# A minibinder against a Kineococcus ester cyclase

The target is an ester cyclase from Kineococcus.

Target sequence: MSTNQVSTPHQVSTLLQRFALDPWNTGDLDGLDETTGEGYVLRGEPGQGDGTLQDLKDTIATYRSAFPDLTMTVEETIAQDERLAYRWTMRGTHRGDFEGIAPTGRAVTFRGITIVHLCDGEVVEDRYESSSPSTQQQLTGS

Starting minibinder: SKLVPVRLDENESVFVSEEFLEEMIDLVEEYLEKHPNGEEGLFMSRERAEELLKILREYLEELRQ

Here is the predicted structure of the unmutated complex.
Amino acid sequence: MSTNQVSTPHQVSTLLQRFALDPWNTGDLDGLDETTGEGYVLRGEPGQGDGTLQDLKDTIATYRSAFPDLTMTVEETIAQDERLAYRWTMRGTHRGDFEGIAPTGRAVTFRGITIVHLCDGEVVEDRYESSSPSTQQQLTGS
Amino acid sequence: SKLVPVRLDENESVFVSEEFLEEMIDLVEEYLEKHPNGEEGLFMSRERAEELLKILREYLEELRQ
Repeated sequence: MSTNQVSTPHQVSTLLQRFALDPWNTGDLDGLDETTGEGYVLRGEPGQGDGTLQDLKDTIATYRSAFPDLTMTVEETIAQDERLAYRWTMRGTHRGDFEGIAPTGRAVTFRGITIVHLCDGEVVEDRYESSSPSTQQQLTGS
Repeated sequence: SKLVPVRLDENESVFVSEEFLEEMIDLVEEYLEKHPNGEEGLFMSRERAEELLKILREYLEELRQ
């Protein structure tokens, strides 16, 4: 293959829909299985251990339970070869328990950037950085 | 490790590590090399990518001082 076919516009759009938007916006976690490769790793922040695909699924379920109207939008995307980065915003309303904090009715906004590494078109490494303030800070006003 | 607030547009910041910043810079540099006439389709425009690269490099320079 003489062209750079790891990430075409159509492939990138499909990947973002199935890997990010459908799981976060609808709870359809099948997209995660469809888009990830063997050995998928969710990279932790320094001092955290790495996570599995199941850890990502559990996180999505936890957030969707606390914020049932949680909605992710992808603001910017850049892809080249085996790497895809996207900037995202998630907004929701605190309607369920979150880490022991009873529903407050407060609006939350999470912003971040995710970089994924691909192997043969499938996600095998996932790393993100997110904005401050943290979820707990937004819910408690700290 | 240090985190820096990277302003991606006038009103929004995301805190990133030096390692994450370096990965972003590499990605944007490769994008610009491979797309000399700008973005097609759903990807970032060349103008925006050049702006982003300048921003990222300035933050990396400040972080390393």

All structures here are computed, and each effect on binding is a prediction rather than a measurement.

## The first helix against the target's strands

The first design carries Phe20Glu. In the starting binder, which serves as the template, Phe20 projects from the first helix onto target residues Ile113, Ile115, Arg127, Tyr128 and Glu129. Predicted binding is weaker, and the model cannot place the mutant with confidence. A carboxylate is probably a poor substitute for a ring here, since it must shed water to lie against the isoleucines and would approach the like charge of Glu129.

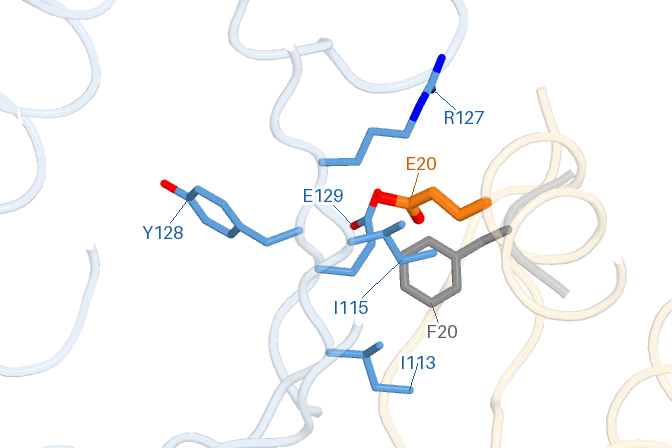
Phe20Glu beside target Ile113, Ile115, Arg127, Tyr128 and Glu129, with the old side chain gray, the new one orange and target residues blue. In every panel, a dashed line is a polar contact in that particular model; the text follows the consensus of the predictions, so the two can differ.

Val28Glu alters a residue farther along the helix that rests on the target's Ile78. The mutation is predicted to destabilize the complex, and no reliable pose emerges. The likely cause is that a charged group now faces a hydrocarbon side chain that cannot compensate it.

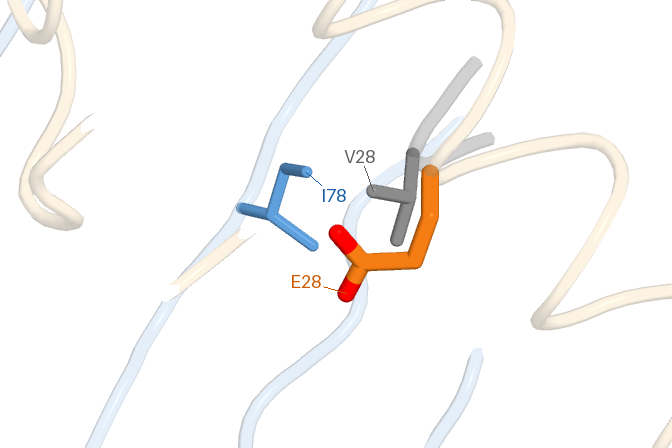
Val28Glu and target Ile78.

The neighboring Leu27, which lies against target Ile78, Gln80, Arg83 and Ala85, is replaced in Leu27Ser. Predicted binding is reduced, and the binder's position becomes uncertain. Serine is both short and polar, so it presumably leaves bare the surface that leucine covers.

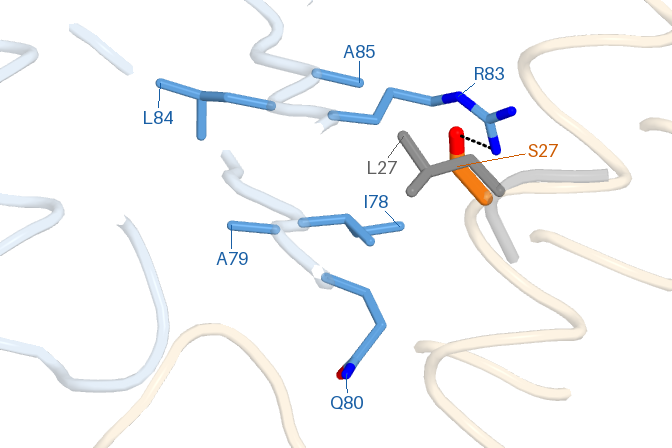
Leu27Ser among target Ile78, Ala79, Gln80, Arg83, Leu84 and Ala85.

## The connecting loop and the second helix

Leu42Val shortens a residue in the loop between the binder's helices, where leucine touches the target's Ser13. Predicted binding is essentially unchanged, and the template keeps leucine. Valine settles against target Pro9, Val12 and Thr77, apparently trading one modest contact surface for another of similar worth.

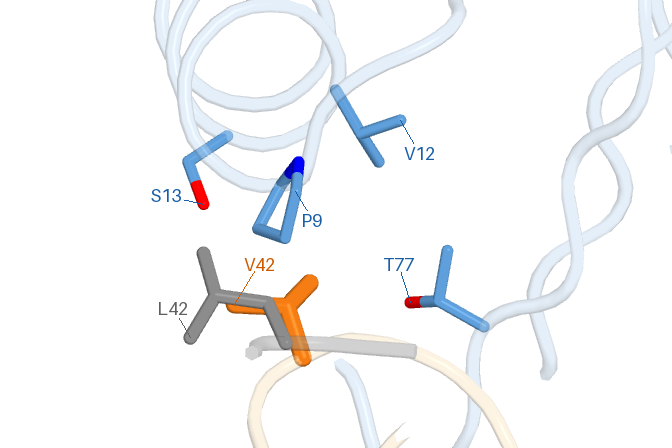
Leu42Val with target Pro9, Val12, Ser13 and Thr77.

Leu42Ala cuts the same leucine, with its contact to target Ser13, back to a methyl group. Again the prediction is about the same, and the mutation is not kept. Alanine only grazes target Pro9, while the binder's Met44 gains target Ile78 and loses its backbone hydrogen bond to Thr77. Side-chain bulk seems to matter little at position 42.

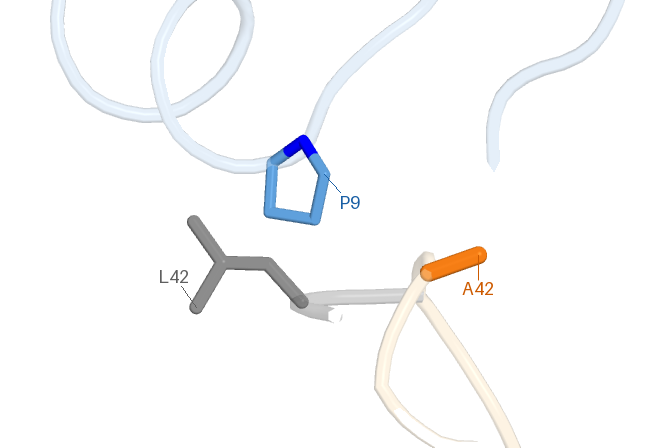
Leu42Ala near target Pro9, with the old binder superimposed on the new pose.

In the second helix, Arg48Gln removes the charge from a residue that packs against the target's Glu76 and forms a salt bridge with it, but also lies near the positive Arg87. Predicted binding is weaker, with no trustworthy model of the complex. This suggests that the attraction to Glu76 outweighs the nearby repulsion, and that a shorter, neutral amide cannot replace it.

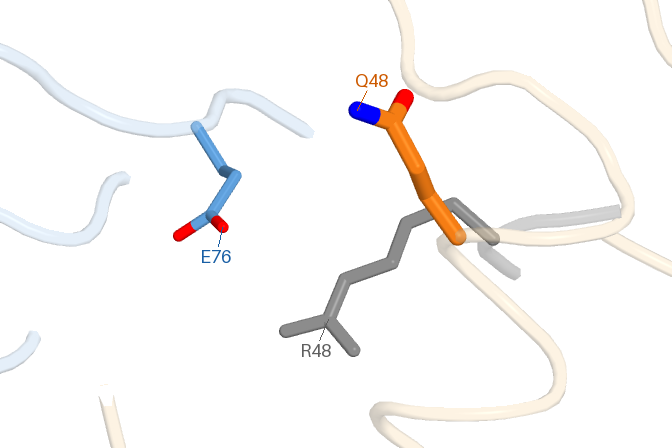
Arg48Gln opposite target Glu76.

## The face of the first helix and the first strand

Leu27Gln returns to the leucine that meets target Ile78, Gln80, Arg83 and Ala85. This design is predicted to destabilize the complex, and its binding mode is unresolved. Glutamine is much closer to leucine in size than serine is, so the two results together imply that the site needs nonpolar character and that bulk alone is insufficient.

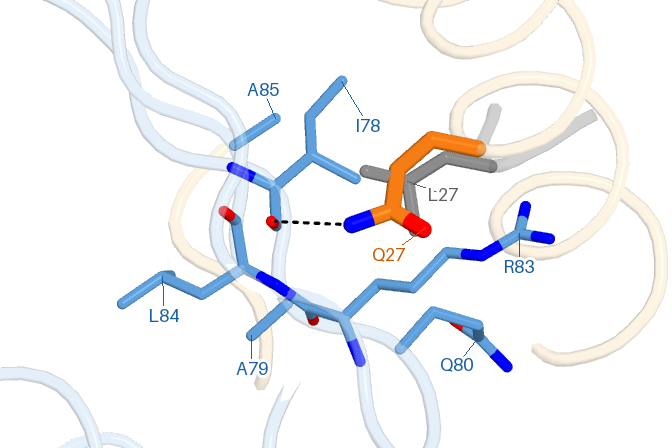
Leu27Gln among target Ile78, Ala79, Gln80, Arg83, Leu84 and Ala85.

Phe20Met puts a flexible thioether in place of the ring that covers target Ile113, Ile115 and Arg127 through Glu129. Predicted binding is stronger, and this design becomes the template. Methionine reaches all the same residues. Elsewhere, the binder's Phe15 gains target Ser131 and Met44 gains Ile78, while Val14 leaves Glu129 and Ser130, and Leu27 leaves Ala85. Taken with the glutamate result, this points to a hydrophobic site that needs no aromatic ring and may be fitted more comfortably by a pliable chain.

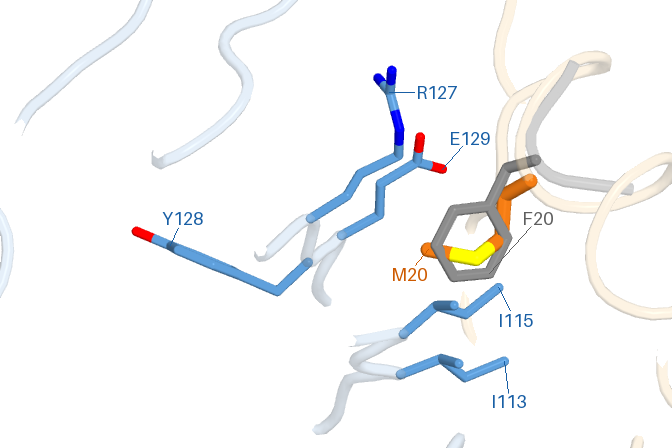
Phe20Met against target Ile113, Ile115, Arg127, Tyr128 and Glu129.

On the binder's first strand, Leu8Gln changes a residue that contacts target Arg87 and Ile113. Predicted binding is reduced relative to the Met20 template. Glutamine still touches Arg87 but no longer reaches Ile113, and the adjacent binder residue Asp9 loses its salt bridge to Arg87. The loss of nonpolar packing and of this ion pair may both contribute, although contacts along the helix also shift.

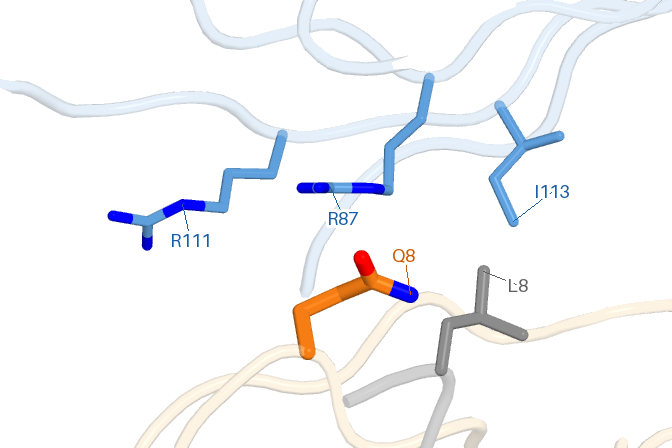
Leu8Gln with target Arg87, Arg111 and Ile113, the old binder being overlaid on the new pose.

Glu30Trp falls late in the first helix, where glutamate lies against the target's Gln80, pairs with Arg83 and sits near the negative Asp81. Predicted binding is far weaker, and the model finds no convincing arrangement of the partners. A large indole may be hard to accommodate at this polar edge. The salt bridge is removed too, and this mutation alone cannot separate the effects of size and charge.

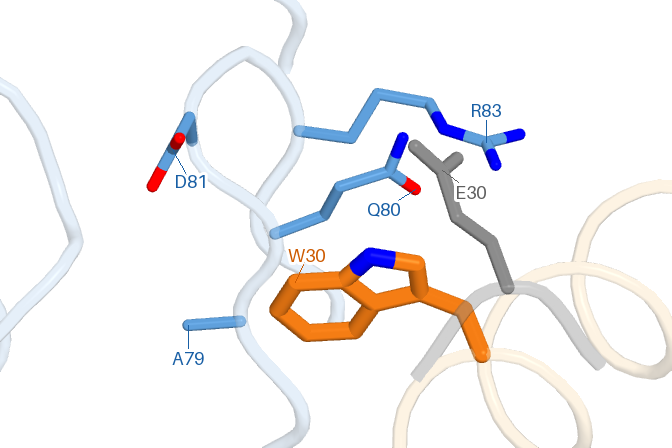
Glu30Trp beside target Ala79, Gln80, Asp81 and Arg83.

Met24Lys introduces a positive charge in the middle of the helix, where methionine covers target Ala85 and Ile115. The mutation is predicted to destabilize the complex severely, leaving no dependable pose. Lysine is long and flexible like methionine, so the probable difficulty is burying its ammonium group against nonpolar side chains.

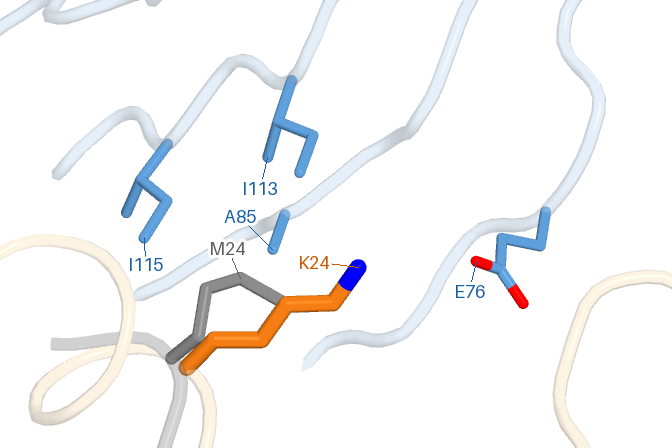
Met24Lys near target Glu76, Ala85, Ile113 and Ile115.

## The loop and the early turns of the first helix

Leu42Pro revisits the loop, where leucine in the current template only brushes the target's Pro9. Predicted binding is improved, and Pro42 joins Met20 in the template. The new proline packs against Pro9. The binder's Val14 regains target Glu129 and Ser130, and Glu23 pairs with Arg83, although the Asp9 salt bridge, the Phe15 contact and a hydrogen bond from Ser17 to target Glu129 disappear. Since valine and alanine make little difference here, the benefit plausibly comes from proline's restricted backbone, which could hold the loop in a suitable shape.

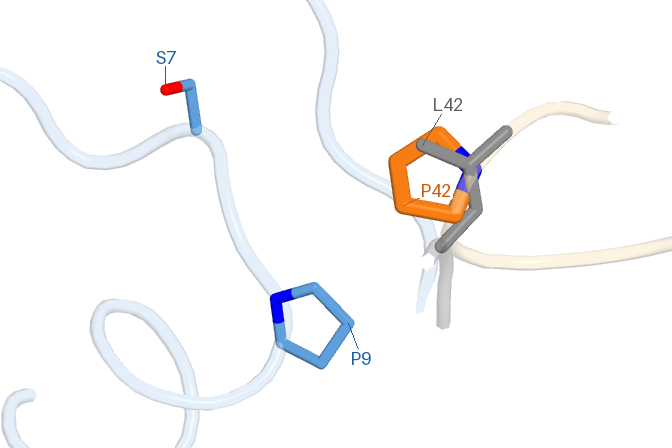
Leu42Pro with target Ser7 and Pro9.

Glu19Gln neutralizes a residue near the start of the first helix. In this template it leans on the target's Arg127 without the salt bridge seen in the starting model. Predicted binding hardly moves, so Glu19 stays. Glutamine preserves the packing, and the binder's Glu23 switches its salt bridge from target Arg83 to Arg127. The charge at position 19 appears dispensable, perhaps because a neighbor can serve the same arginine.

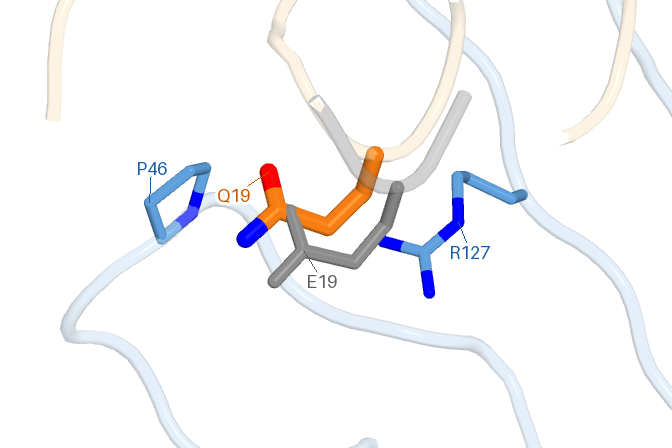
Glu19Gln with target Pro46 and Arg127.

Met24Thr shortens the methionine, which now rests on target Ile113. Predicted binding is weaker. Threonine makes only glancing contact with target Ile115, and the binder's Glu23 and Asp26 both lose salt bridges to Arg83, though Ser17 recovers its hydrogen bond. Lysine offers length with a charge and threonine is neutral but short, so position 24 seems to need both reach and hydrophobicity.

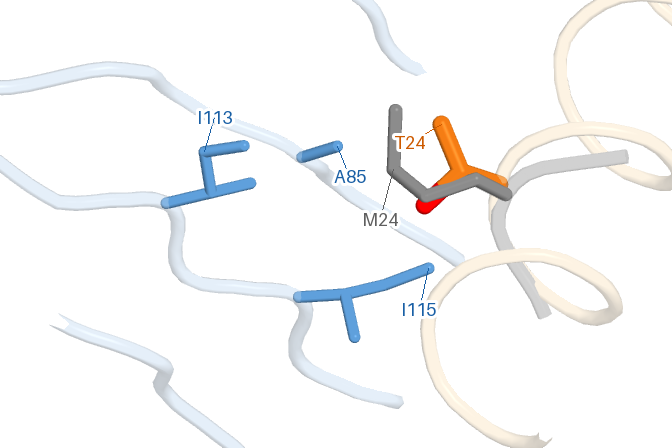
Met24Thr facing target Ala85, Ile113 and Ile115.

## The second strand and the adjoining helix

Glu12Phe replaces a residue on the binder's second strand that packs against the target's Arg111 and forms a salt bridge with it. The mutation is predicted to stabilize the complex and is carried forward. The ring retains contact with Arg111 and extends to target Glu75, Arg87 and Trp88. The binder's Asp9 pairs with Arg87 again and Ser17 hydrogen-bonds to Glu129, while Glu23 turns to Arg127 and, like Asp26, gives up its salt bridge to Arg83. Arginines offer flat guanidinium groups and aliphatic stems to an aromatic ring, and this broader packing probably outweighs an ion pair that competes with water.

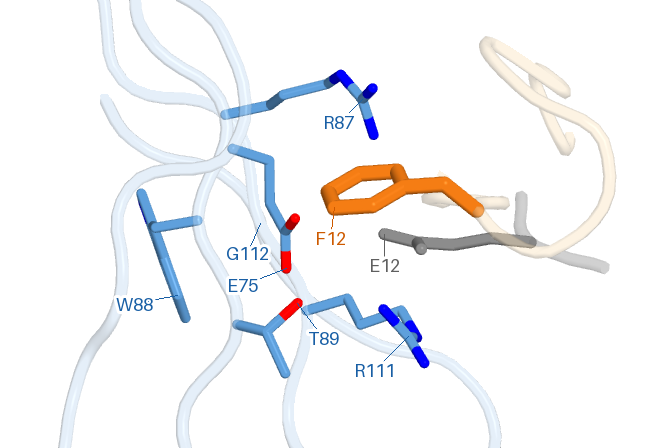
Glu12Phe among target Glu75, Arg87, Trp88, Thr89, Arg111 and Gly112.

On the same strand, Val16Met lengthens a side chain that barely reaches target Ile113 and Glu129. Predicted binding is stronger, and the template takes on Met16. The methionine itself only skims Glu129. The binder's Phe12 adds target Gly112 and Val14 adds Glu129, whereas Leu8 loses both Arg87 and Ile113. These contacts do not clearly explain the gain, which may come from an adjustment in how the strands sit.

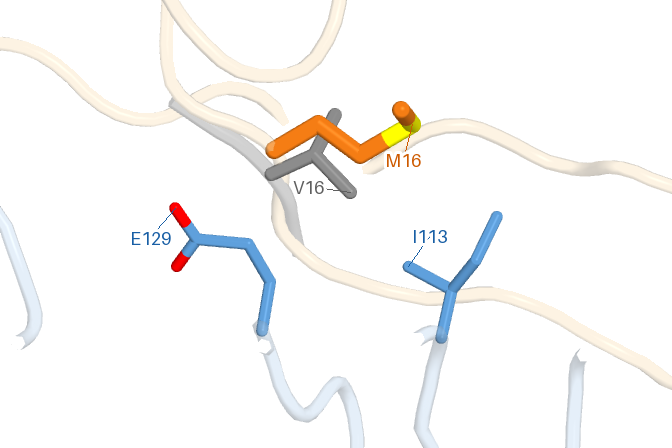
Val16Met near target Ile113 and Glu129.

Glu23Ser trims a residue in the first helix that packs on the target's Ile115, hydrogen-bonds to His117 and forms a salt bridge with Arg127. Predicted binding is about the same, and glutamate is retained. Serine loses those polar interactions and makes only marginal contact with target Arg83 and Ile115. The glutamate's bonds may be worth little more than the hydration it gives up to form them.

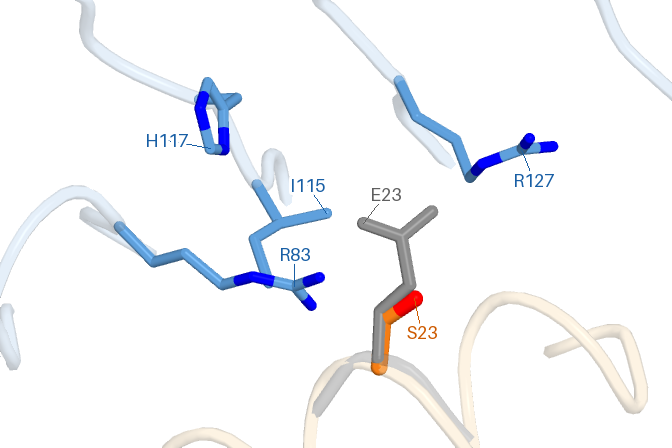
Glu23Ser with target Arg83, Ile115, His117 and Arg127.

## The assembled interface

The best design is Glu12Phe/Val16Met/Phe20Met/Leu42Pro. Its predicted binding is far stronger than that of the starting binder, and its interface is modelled with confidence.

Final minibinder: SKLVPVRLDENFSVFMSEEMLEEMIDLVEEYLEKHPNGEEGPFMSRERAEELLKILREYLEELRQ

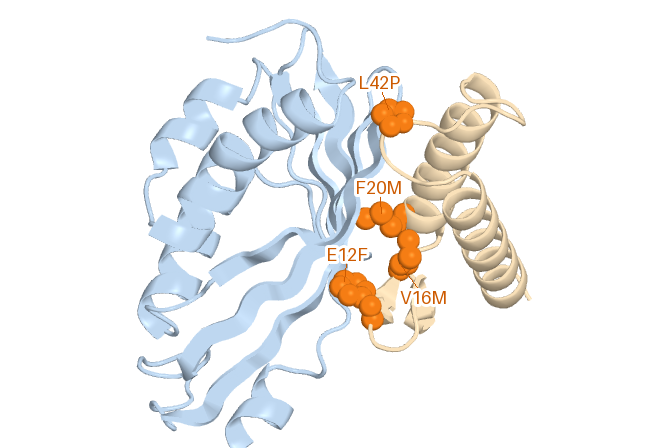
The whole final complex, with the target pale blue, the binder pale orange and the side chains that differ from the start as orange spheres.

## What the target asks of a binder

The predictions favor a hydrophobic helical face laid across the target's strands. On the binder, this means methionine at position 20 over target Ile113 and Ile115, a long nonpolar residue at 24 by Ala85 and Ile113, and leucine at 27 against Ile78 and Ala85. Valine is preferred to glutamate at 28. Every polar or charged replacement tried at these positions reduces predicted binding.

On the binder's strands, the predictions favor an aromatic ring at 12 against target Arg87 and Arg111, and methionine at 16, apparently for an indirect reason. Leucine is preferred to glutamine at 8, although its direct contacts are absent from the final model. In the loop, proline suits position 42 beside target Pro9. The neighboring binder residues Phe43 and Met44 pack on the target's segment from Glu76 to Ala79, but neither is tested by mutation.

Charged positions differ in importance. The binder's Arg48 is worth keeping opposite target Glu76, whereas the charges at 19 and 23 can each be removed singly with little predicted effect. The changes most strongly disfavored are lysine in the hydrophobic face at 24 and tryptophan at the polar edge at 30.